# Side-chain changes in a minibinder for a DinB-like protein

The target was a DinB-like domain-containing protein from Agaricomycetes.

Target sequence: MRSLEQLLDVSTKVLAQAIDLLDNSLTSDDQLTVSSKYLPGSTIGKHLRHARDHFSLLLECITSSPPRVLSYDKRSRNTPMESSRQAAREAIQETIAKLKAVVPNSKLDAPLSLDAVTPYEQTFQSTFGRELWFAGLHAVHHWSMVRVITGELNIQLEESFGFAPSTLVHQGKEAPLGKAKI

Starting binder sequence: SQEESLRRAQMLLKAIKDGDPNDEEAIGETEFLVKAAENLIPGITPKELAQIVQNTIDYYGVSGFFVSELQ

The predicted pose of the binder on its target:
Amino acid sequence: MRSLEQLLDVSTKVLAQAIDLLDNSLTSDDQLTVSSKYLPGSTIGKHLRHARDHFSLLLECITSSPPRVLSYDKRSRNTPMESSRQAAREAIQETIAKLKAVVPNSKLDAPLSLDAVTPYEQTFQSTFGRELWFAGLHAVHHWSMVRVITGELNIQLEESFGFAPSTLVHQGKEAPLGKAKI
Amino acid sequence: SQEESLRRAQMLLKAIKDGDPNDEEAIGETEFLVKAAENLIPGITPKELAQIVQNTIDYYGVSGFFVSELQ
């Protein structure tokens, strides 16, 4: 069973990988905005924003007054973090700080409603702990896309970049909406 | 292996298309993985590719995206 302390630890570690990328692997802001040859419009900057936004939206939801309704589709696009290493570092550092401030005072099973579009609008009953775990897994997915793009650009990353911490993989049993057998 | 990763990426792509043929983002990202596995982009090792494919399978399996059985 996941604990909030474990989820906080892995979430901050996953986000810290992006800070390491920004500080130690990228050498210019232009690298954030280079479009992938294989997926036009896919950039490192967009992946960093996507990953960070899930955490930020969740934290806004859990700190709001009930009813707590979470939608990951409310994200902003074209923010400064997509094109500036400094802006991205600051946004991610702010999110880590907010995680450290909010998560210790939260409950794993605190209820929330999740509005999703797949392509049909659906509402699910969820909990803070489940969504925090999902935000971490979602970030790992985006780090996988970043690794492919850095490979296209011949940018070397830390060996562990984008590896899912055991907490995320070990406890990711059933999908809330179904299970892919792949 | 690169061959195994390619097969898994292709199976994922089929599952995503079967679940929602209009999900352009999911289809595009998975086509991206298929192309990466076919070409083995110089900056990605076979081990890294296998991990990327597994992460993507895990993500789409839990994100609420419904996929067909892939056996």

All structures and outcomes below came from computational predictions of the binding interface, not from measurements.

## 1. E to L at position 29 and Y to E at position 60

The starting binder served as the first reference. Its E29, on helix 2, hydrogen-bonded to target H141, and its Y60, on helix 3, rested against the same histidine. Next to the reference, the candidate with both mutations was predicted to bind far worse.

It could not be placed reliably on the target. Disturbing both partners of H141 may have been responsible, although this comparison could not separate the mutations. Neither was kept.

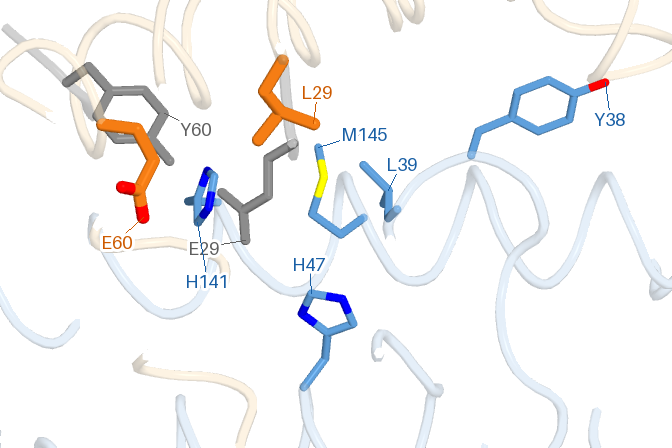
Binder mutations E to L at position 29 and Y to E at position 60, with old side chains gray, new ones orange, and target residues including H141 and M145 blue. Throughout, dashed lines are the polar contacts of just the one model drawn; a bond that most other predictions lack is treated as absent in the text.

## 2. L to P at position 33

Binder L33, in helix 2, only grazed target M145. With proline swapped in, the candidate ended up a much weaker binder in the prediction.

No dependable binding arrangement emerged. Proline lacks the backbone NH needed for helical hydrogen bonding, so it probably distorted helix 2. Leucine stayed.

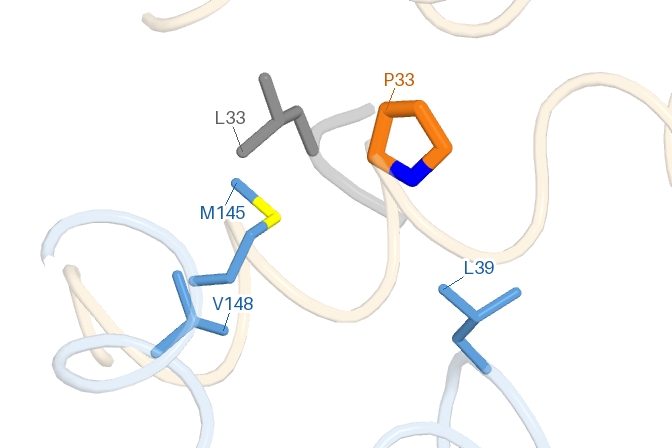
L to P at position 33, laid onto the earlier design's pose, with target L39, M145 and V148.

## 3. L to S at position 33

This candidate replaced the same leucine, at the fringe of target M145, with a small polar residue. Compared with the reference, serine produced looser predicted binding.

The binder's placement was again uncertain. Since leucine hardly met the target, its nonpolar bulk may have mattered more for supporting the binder's fold. The reference was unchanged.

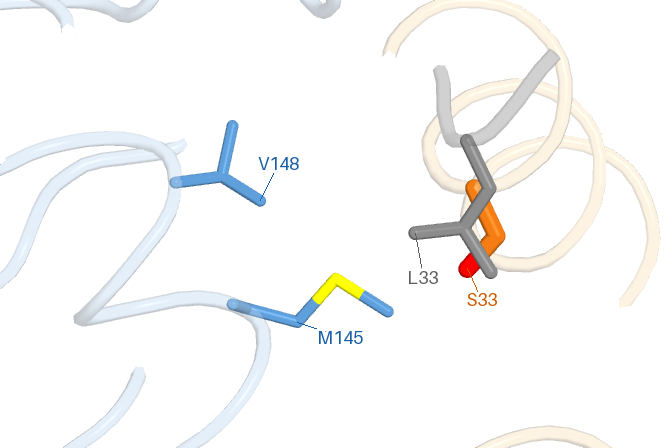
L to S at position 33, with target M145 and V148.

## 4. Y to Q at position 60

Here binder Y60, which lay against target H141, was mutated alone. Relative to the reference, the glutamine candidate was predicted to bind far worse.

The model gave no trustworthy complex. Glutamine is uncharged, so the simplest explanation covering both it and the earlier glutamate was loss of the aromatic ring against H141. Tyrosine was retained.

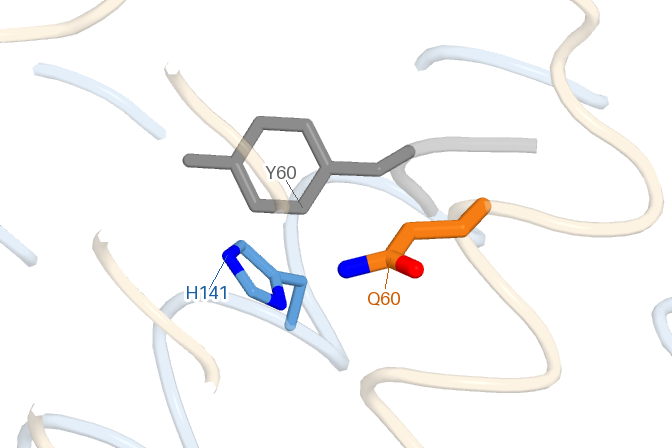
Y to Q at position 60, with target H141.

## 5. G to N at position 28

Binder G28, on helix 2, made only glancing contact with target L39. With asparagine in its place, the candidate was expected to bind much like the reference.

The binder shifted, but N28 still only brushed L39, suggesting that the added amide found no useful partner. The mutation was not adopted.

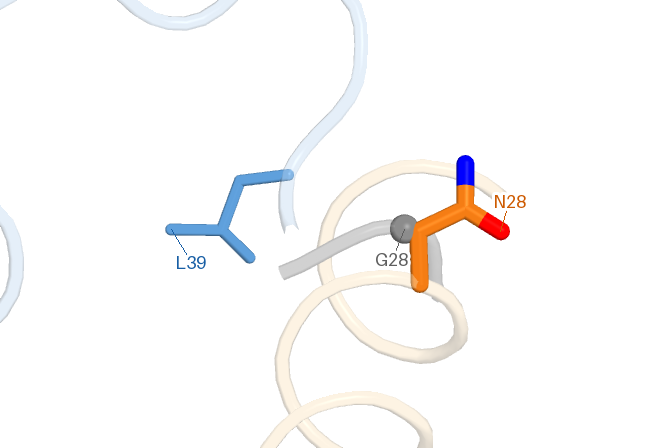
G to N at position 28, with target L39.

## 6. I to G at position 57

Binder I57, in helix 3, had no consistent contact with the target. Glycine there produced looser computed binding than the reference.

G57 made no steady contact either, but the binder moved and its V62 lost contact with target W133 and L137. Glycine favors flexibility and may have loosened the helix that positioned V62. Isoleucine stayed.

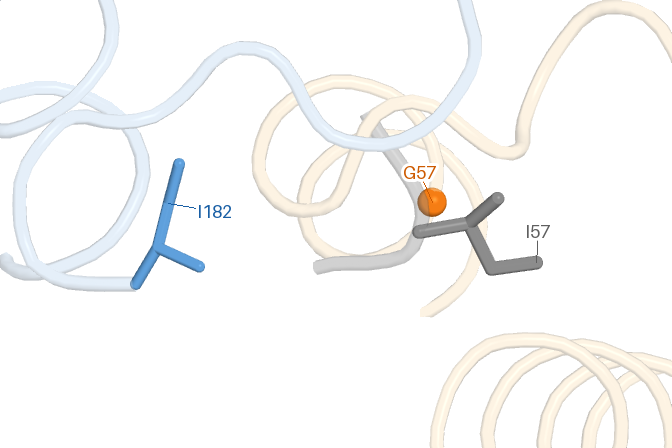
I to G at position 57, with target I182.

## 7. E to D at position 48

Binder E48, on helix 3, lay against target R147 and formed a salt bridge with it. Next to the reference, the aspartate candidate was predicted to bind about equally well.

The shorter acid preserved both interactions, while the binder shifted and its D58 met target V169. The site apparently tolerated either length. The reference kept glutamate.

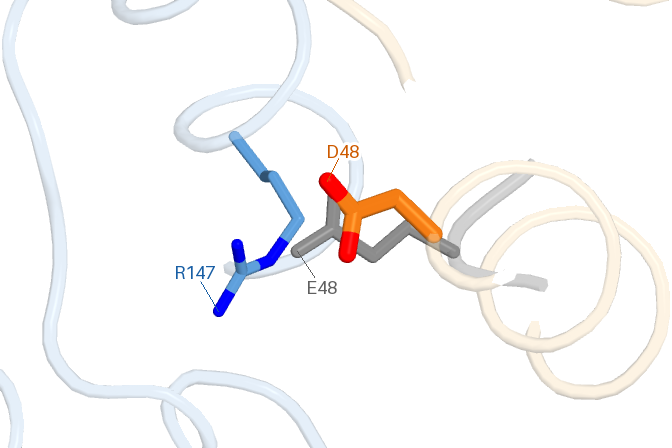
E to D at position 48, with target R147.

## 8. Y to F at position 59

Binder Y59, on helix 3, sat among target F134, H138 and H141. Swapping in phenylalanine left modelled binding about level with the reference.

Despite a shift in the binder's position, F59 touched the same residues. The ring therefore seemed to do the work, with little help from the hydroxyl. The mutation was not carried forward.

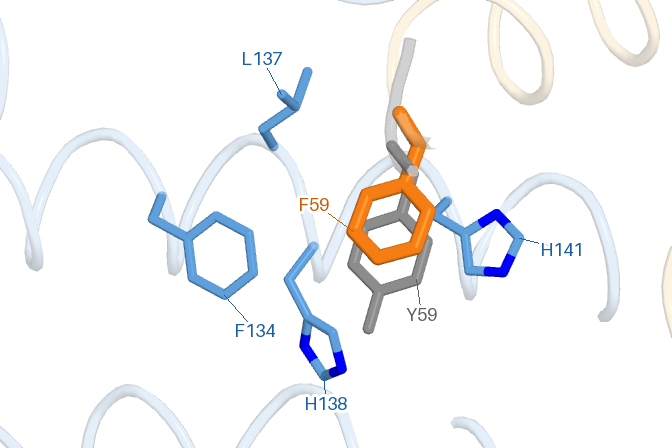
Y to F at position 59, with target F134, L137, H138 and H141.

## 9. F to M at position 32

Binder F32, on helix 2, occupied a largely nonpolar patch formed by target Y38, L39, M145 and V148. Compared with the reference, methionine produced tighter predicted binding.

M32 kept those neighbors and also reached target S36 and I149, while binder N39 settled against target Y38. A flexible, unbranched chain probably followed this surface more closely than a rigid ring. This candidate became the reference.

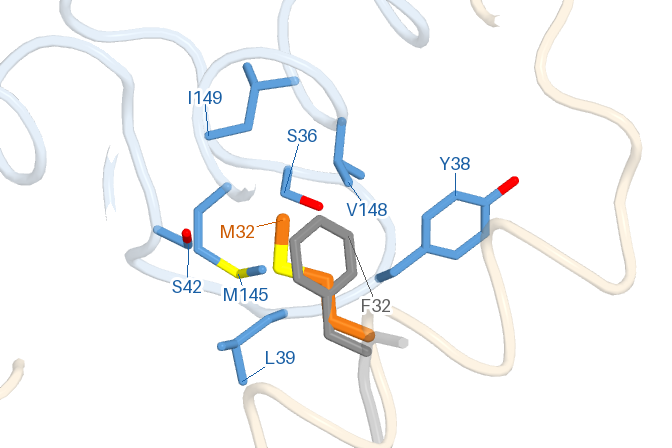
F to M at position 32, with target S36, Y38, L39, M145, V148 and I149.

## 10. E to H at position 29 and E to R at position 48

In the new reference, binder E29 hydrogen-bonded to target H141 and touched M145, while binder E48 paired with target R147. The double mutant was predicted to bind far worse than that reference.

H29 touched target L39 and M145 but lacked the hydrogen bond. R48 reached target F163 and hydrogen-bonded to the backbone of E159, yet set its positive charge against R147. The binder shifted and lost contacts, including that of its M32 with target I149. Repulsion and the missing hydrogen bond were both plausible causes, and neither mutation was kept.

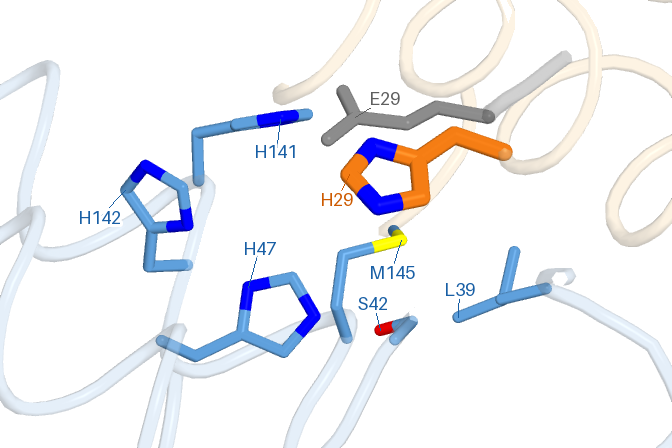
E to H at position 29, with target residues including L39, H141 and M145.

## 11. I to L at position 41

Binder I41, in the loop between helices 2 and 3, contacted target Y38, G151 and E152. With leucine swapped in, the candidate ended up a stronger predicted binder than the reference.

L41 had the same partners, but the binder resettled: its N39 hydrogen-bonded to target Y38 and its P42 met target N154. Moving the side-chain branch away from the backbone may have let the loop fit better. This candidate, carrying M32 and L41, became the reference.

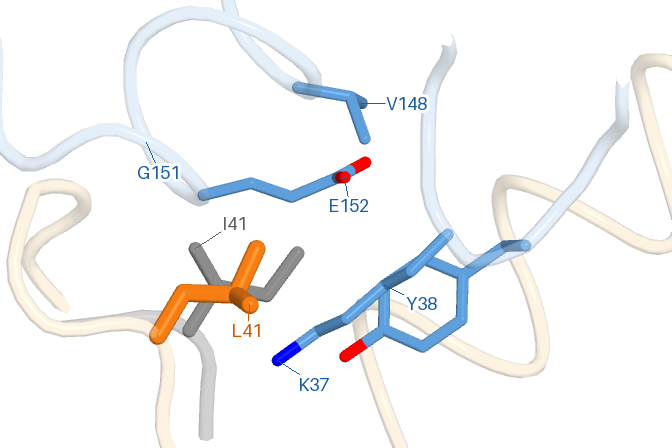
I to L at position 41, with target residues including Y38, G151 and E152.

## 12. M to V at position 32

Binder M32 spanned target S36, Y38, L39, V148 and I149. Valine there produced much looser computed binding than the reference.

V32 no longer reached S36 or I149. As the binder moved, its A36 left target V148 and its N39 left target Y38, although its K47 met target E159. Valine was probably too short for the patch, and its branching also suits helices poorly. Methionine stayed.

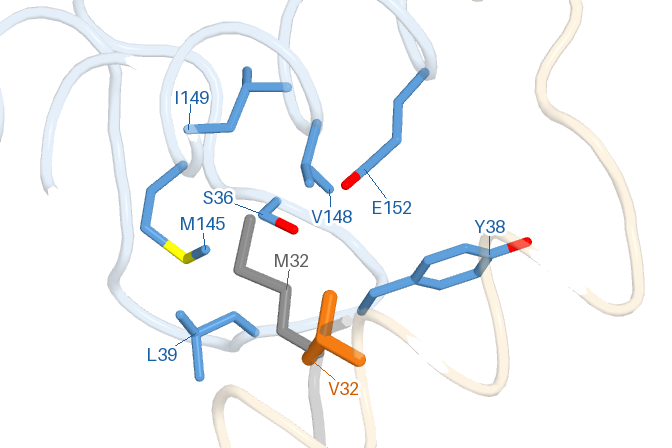
M to V at position 32, with target residues including S36, Y38, V148 and I149.

## 13. G to K at position 43

G43, in the binder's loop, shared a backbone-to-backbone hydrogen bond with target G151. Beside the reference, the lysine candidate was predicted to bind about as well.

K43 leaned on target N154 instead. In the shifted complex, binder M32 traded target S36 for S42 and M145. Target Y38 gained contact with binder L40 but lost L41 and the hydrogen bond from N39. Gains and losses seemed to cancel, and glycine was retained.

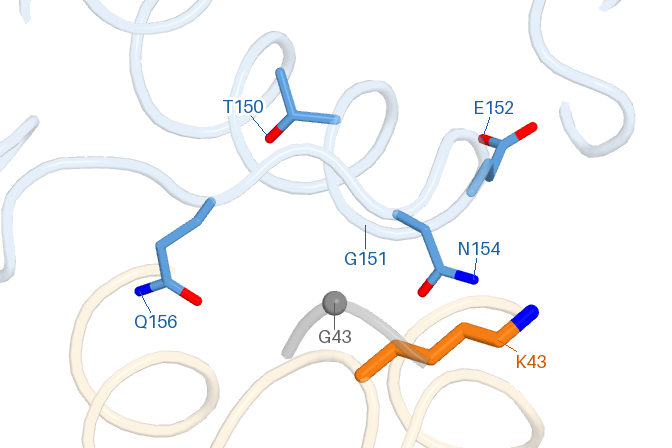
G to K at position 43, with target residues including G151 and N154.

## 14. L to F at position 33 and L to M at position 41

Binder L33 skimmed target V148, while binder L41 contacted target Y38, G151 and E152. With both mutations, the candidate ended up a far weaker binder than the reference in the model.

F33 pressed against target M145 and V148, and M41 touched Y38 and V148 but not G151 or E152. The binder shifted, losing the hydrogen bond from its N39 to target Y38 and the contact of its P42 with target N154. Crowding by the ring or a poorer loop fit could have explained this. Both mutations were dropped.

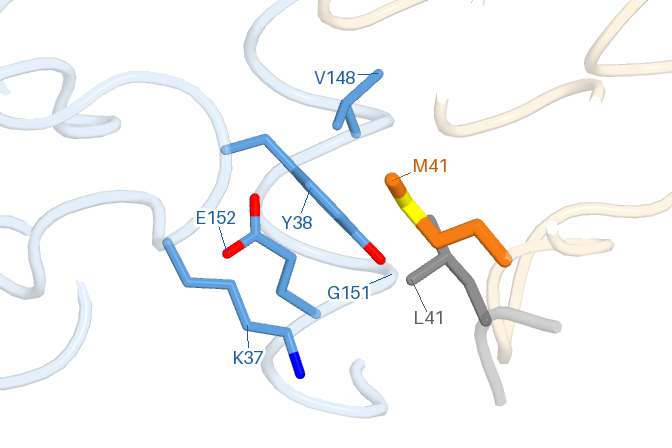
L to M at position 41, with target Y38, V148, G151 and E152.

## 15. E to I at position 48 and T to F at position 56

On helix 3, binder E48 held its salt bridge to target R147, while binder T56 scarcely reached target H141, S144 and M145. Compared with the reference, the two mutations together produced tighter predicted binding.

I48 gave up the salt bridge but lay against target R147 and F163, and F56 made full contact with H141, S144 and M145. The binder shifted, bringing its M32 onto target M145 and its L41 onto target V148, while its N39 left target Y38. Added nonpolar packing probably outweighed the lost polar interactions, though neither mutation could be credited alone. This candidate became the reference.

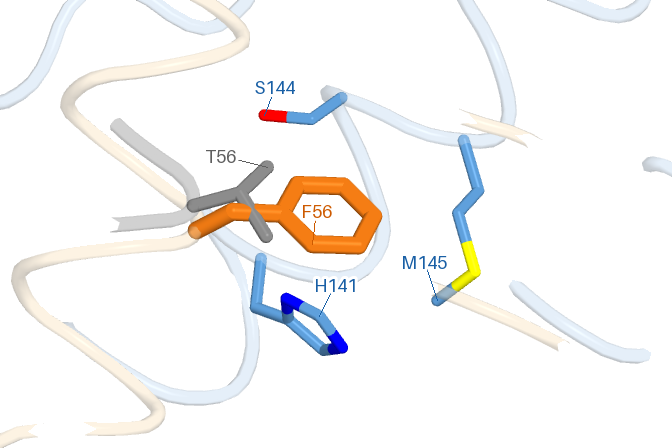
T to F at position 56, with target H141, S144 and M145.

## 16. M to W at position 32

Binder M32 now touched target Y38, L39, M145, V148 and I149. Next to the reference, the tryptophan candidate was predicted to bind far worse.

W32 kept all those partners and added a hydrogen bond to target S36, so the contacts did not explain the result. The bulky, rigid ring may have fitted only with strain. Methionine stayed.

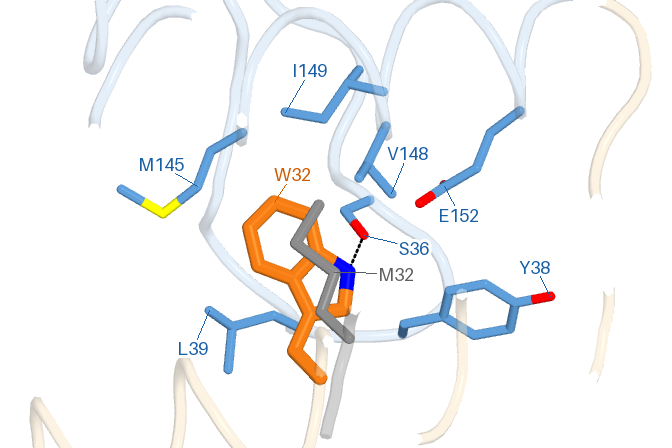
M to W at position 32, with target S36, Y38, L39, M145, V148 and I149.

## 17. S to M at position 63

Binder S63, on helix 3, was in marginal contact with target F134. With methionine swapped in, the candidate was expected to bind much like the reference.

M63 rested on F134, but the contact may have been too peripheral to repay the cost of ordering a long side chain. The mutation was not adopted.

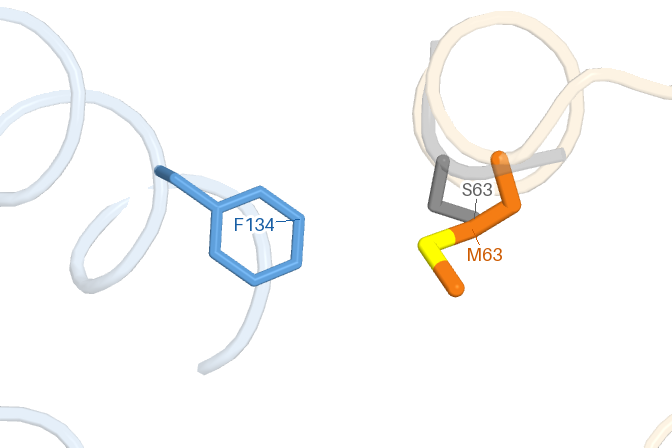
S to M at position 63, with target F134.

## 18. E to W at position 29

Binder E29 still hydrogen-bonded to target H141 and touched M145. Tryptophan there produced looser modelled binding than the reference.

W29 spread over target H47, H50, H142 and M145, while binder Y60 gained a hydrogen bond to target H141 and binder M32 reached target S36. These gains apparently did not make up for losing the glutamate's bond to H141. Glutamate was retained.

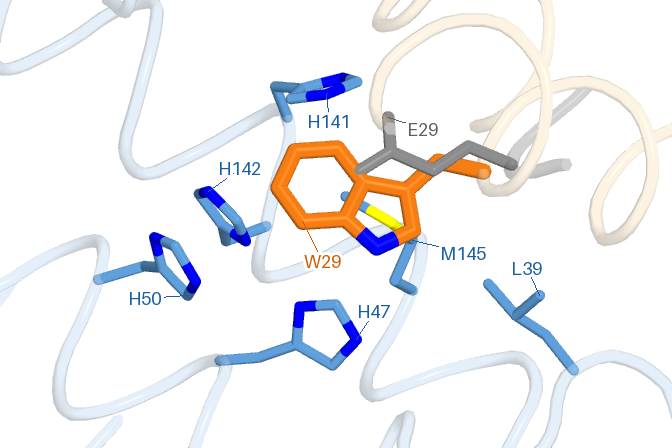
E to W at position 29, with target H47, H50, H141, H142 and M145.

## The final design and the target's preferences

The best design overall was candidate 15, which was predicted to bind far better than the start and had a confidently modelled interface. It carried F to M at position 32, I to L at position 41, E to I at position 48 and T to F at position 56.

Final binder sequence: SQEESLRRAQMLLKAIKDGDPNDEEAIGETEMLVKAAENLLPGITPKILAQIVQNFIDYYGVSGFFVSELQ

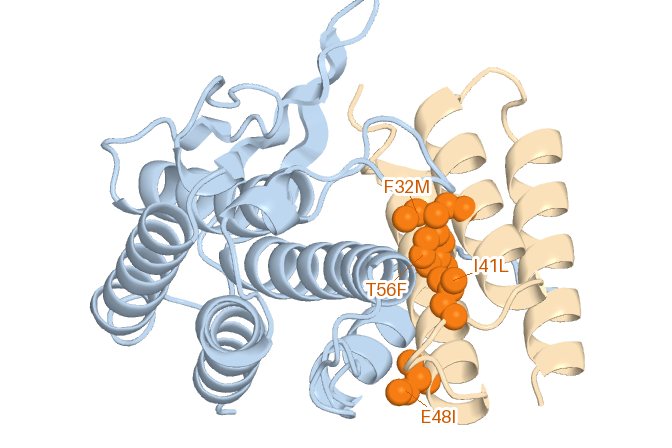
The final complex, with the target pale blue, the binder pale orange and side chains that differ from the start as orange spheres.

At the target patch around Y38, V148 and I149, the predictions favored a long, flexible, nonpolar residue at binder position 32: methionine beat phenylalanine and was far ahead of valine and tryptophan. They also favored leucine over isoleucine at loop position 41, against target Y38, G151 and E152.

Around target H141, they favored a hydrogen-bonding glutamate at binder position 29 and tyrosine at 60, and accepted either tyrosine or phenylalanine at 59. Along target S144, M145, R147 and F163, they favored binder I48 and F56 as a nonpolar pair, with which the salt bridge was dispensable.

The predictions argued against proline or serine at binder position 33 and glycine at 57, sites that probably supported the helices. A positive charge beside target R147 was also suspect, though never tested alone. Overall, they favored side chains matched to the shape of each patch, since extra contacts alone did not ensure tighter predicted binding.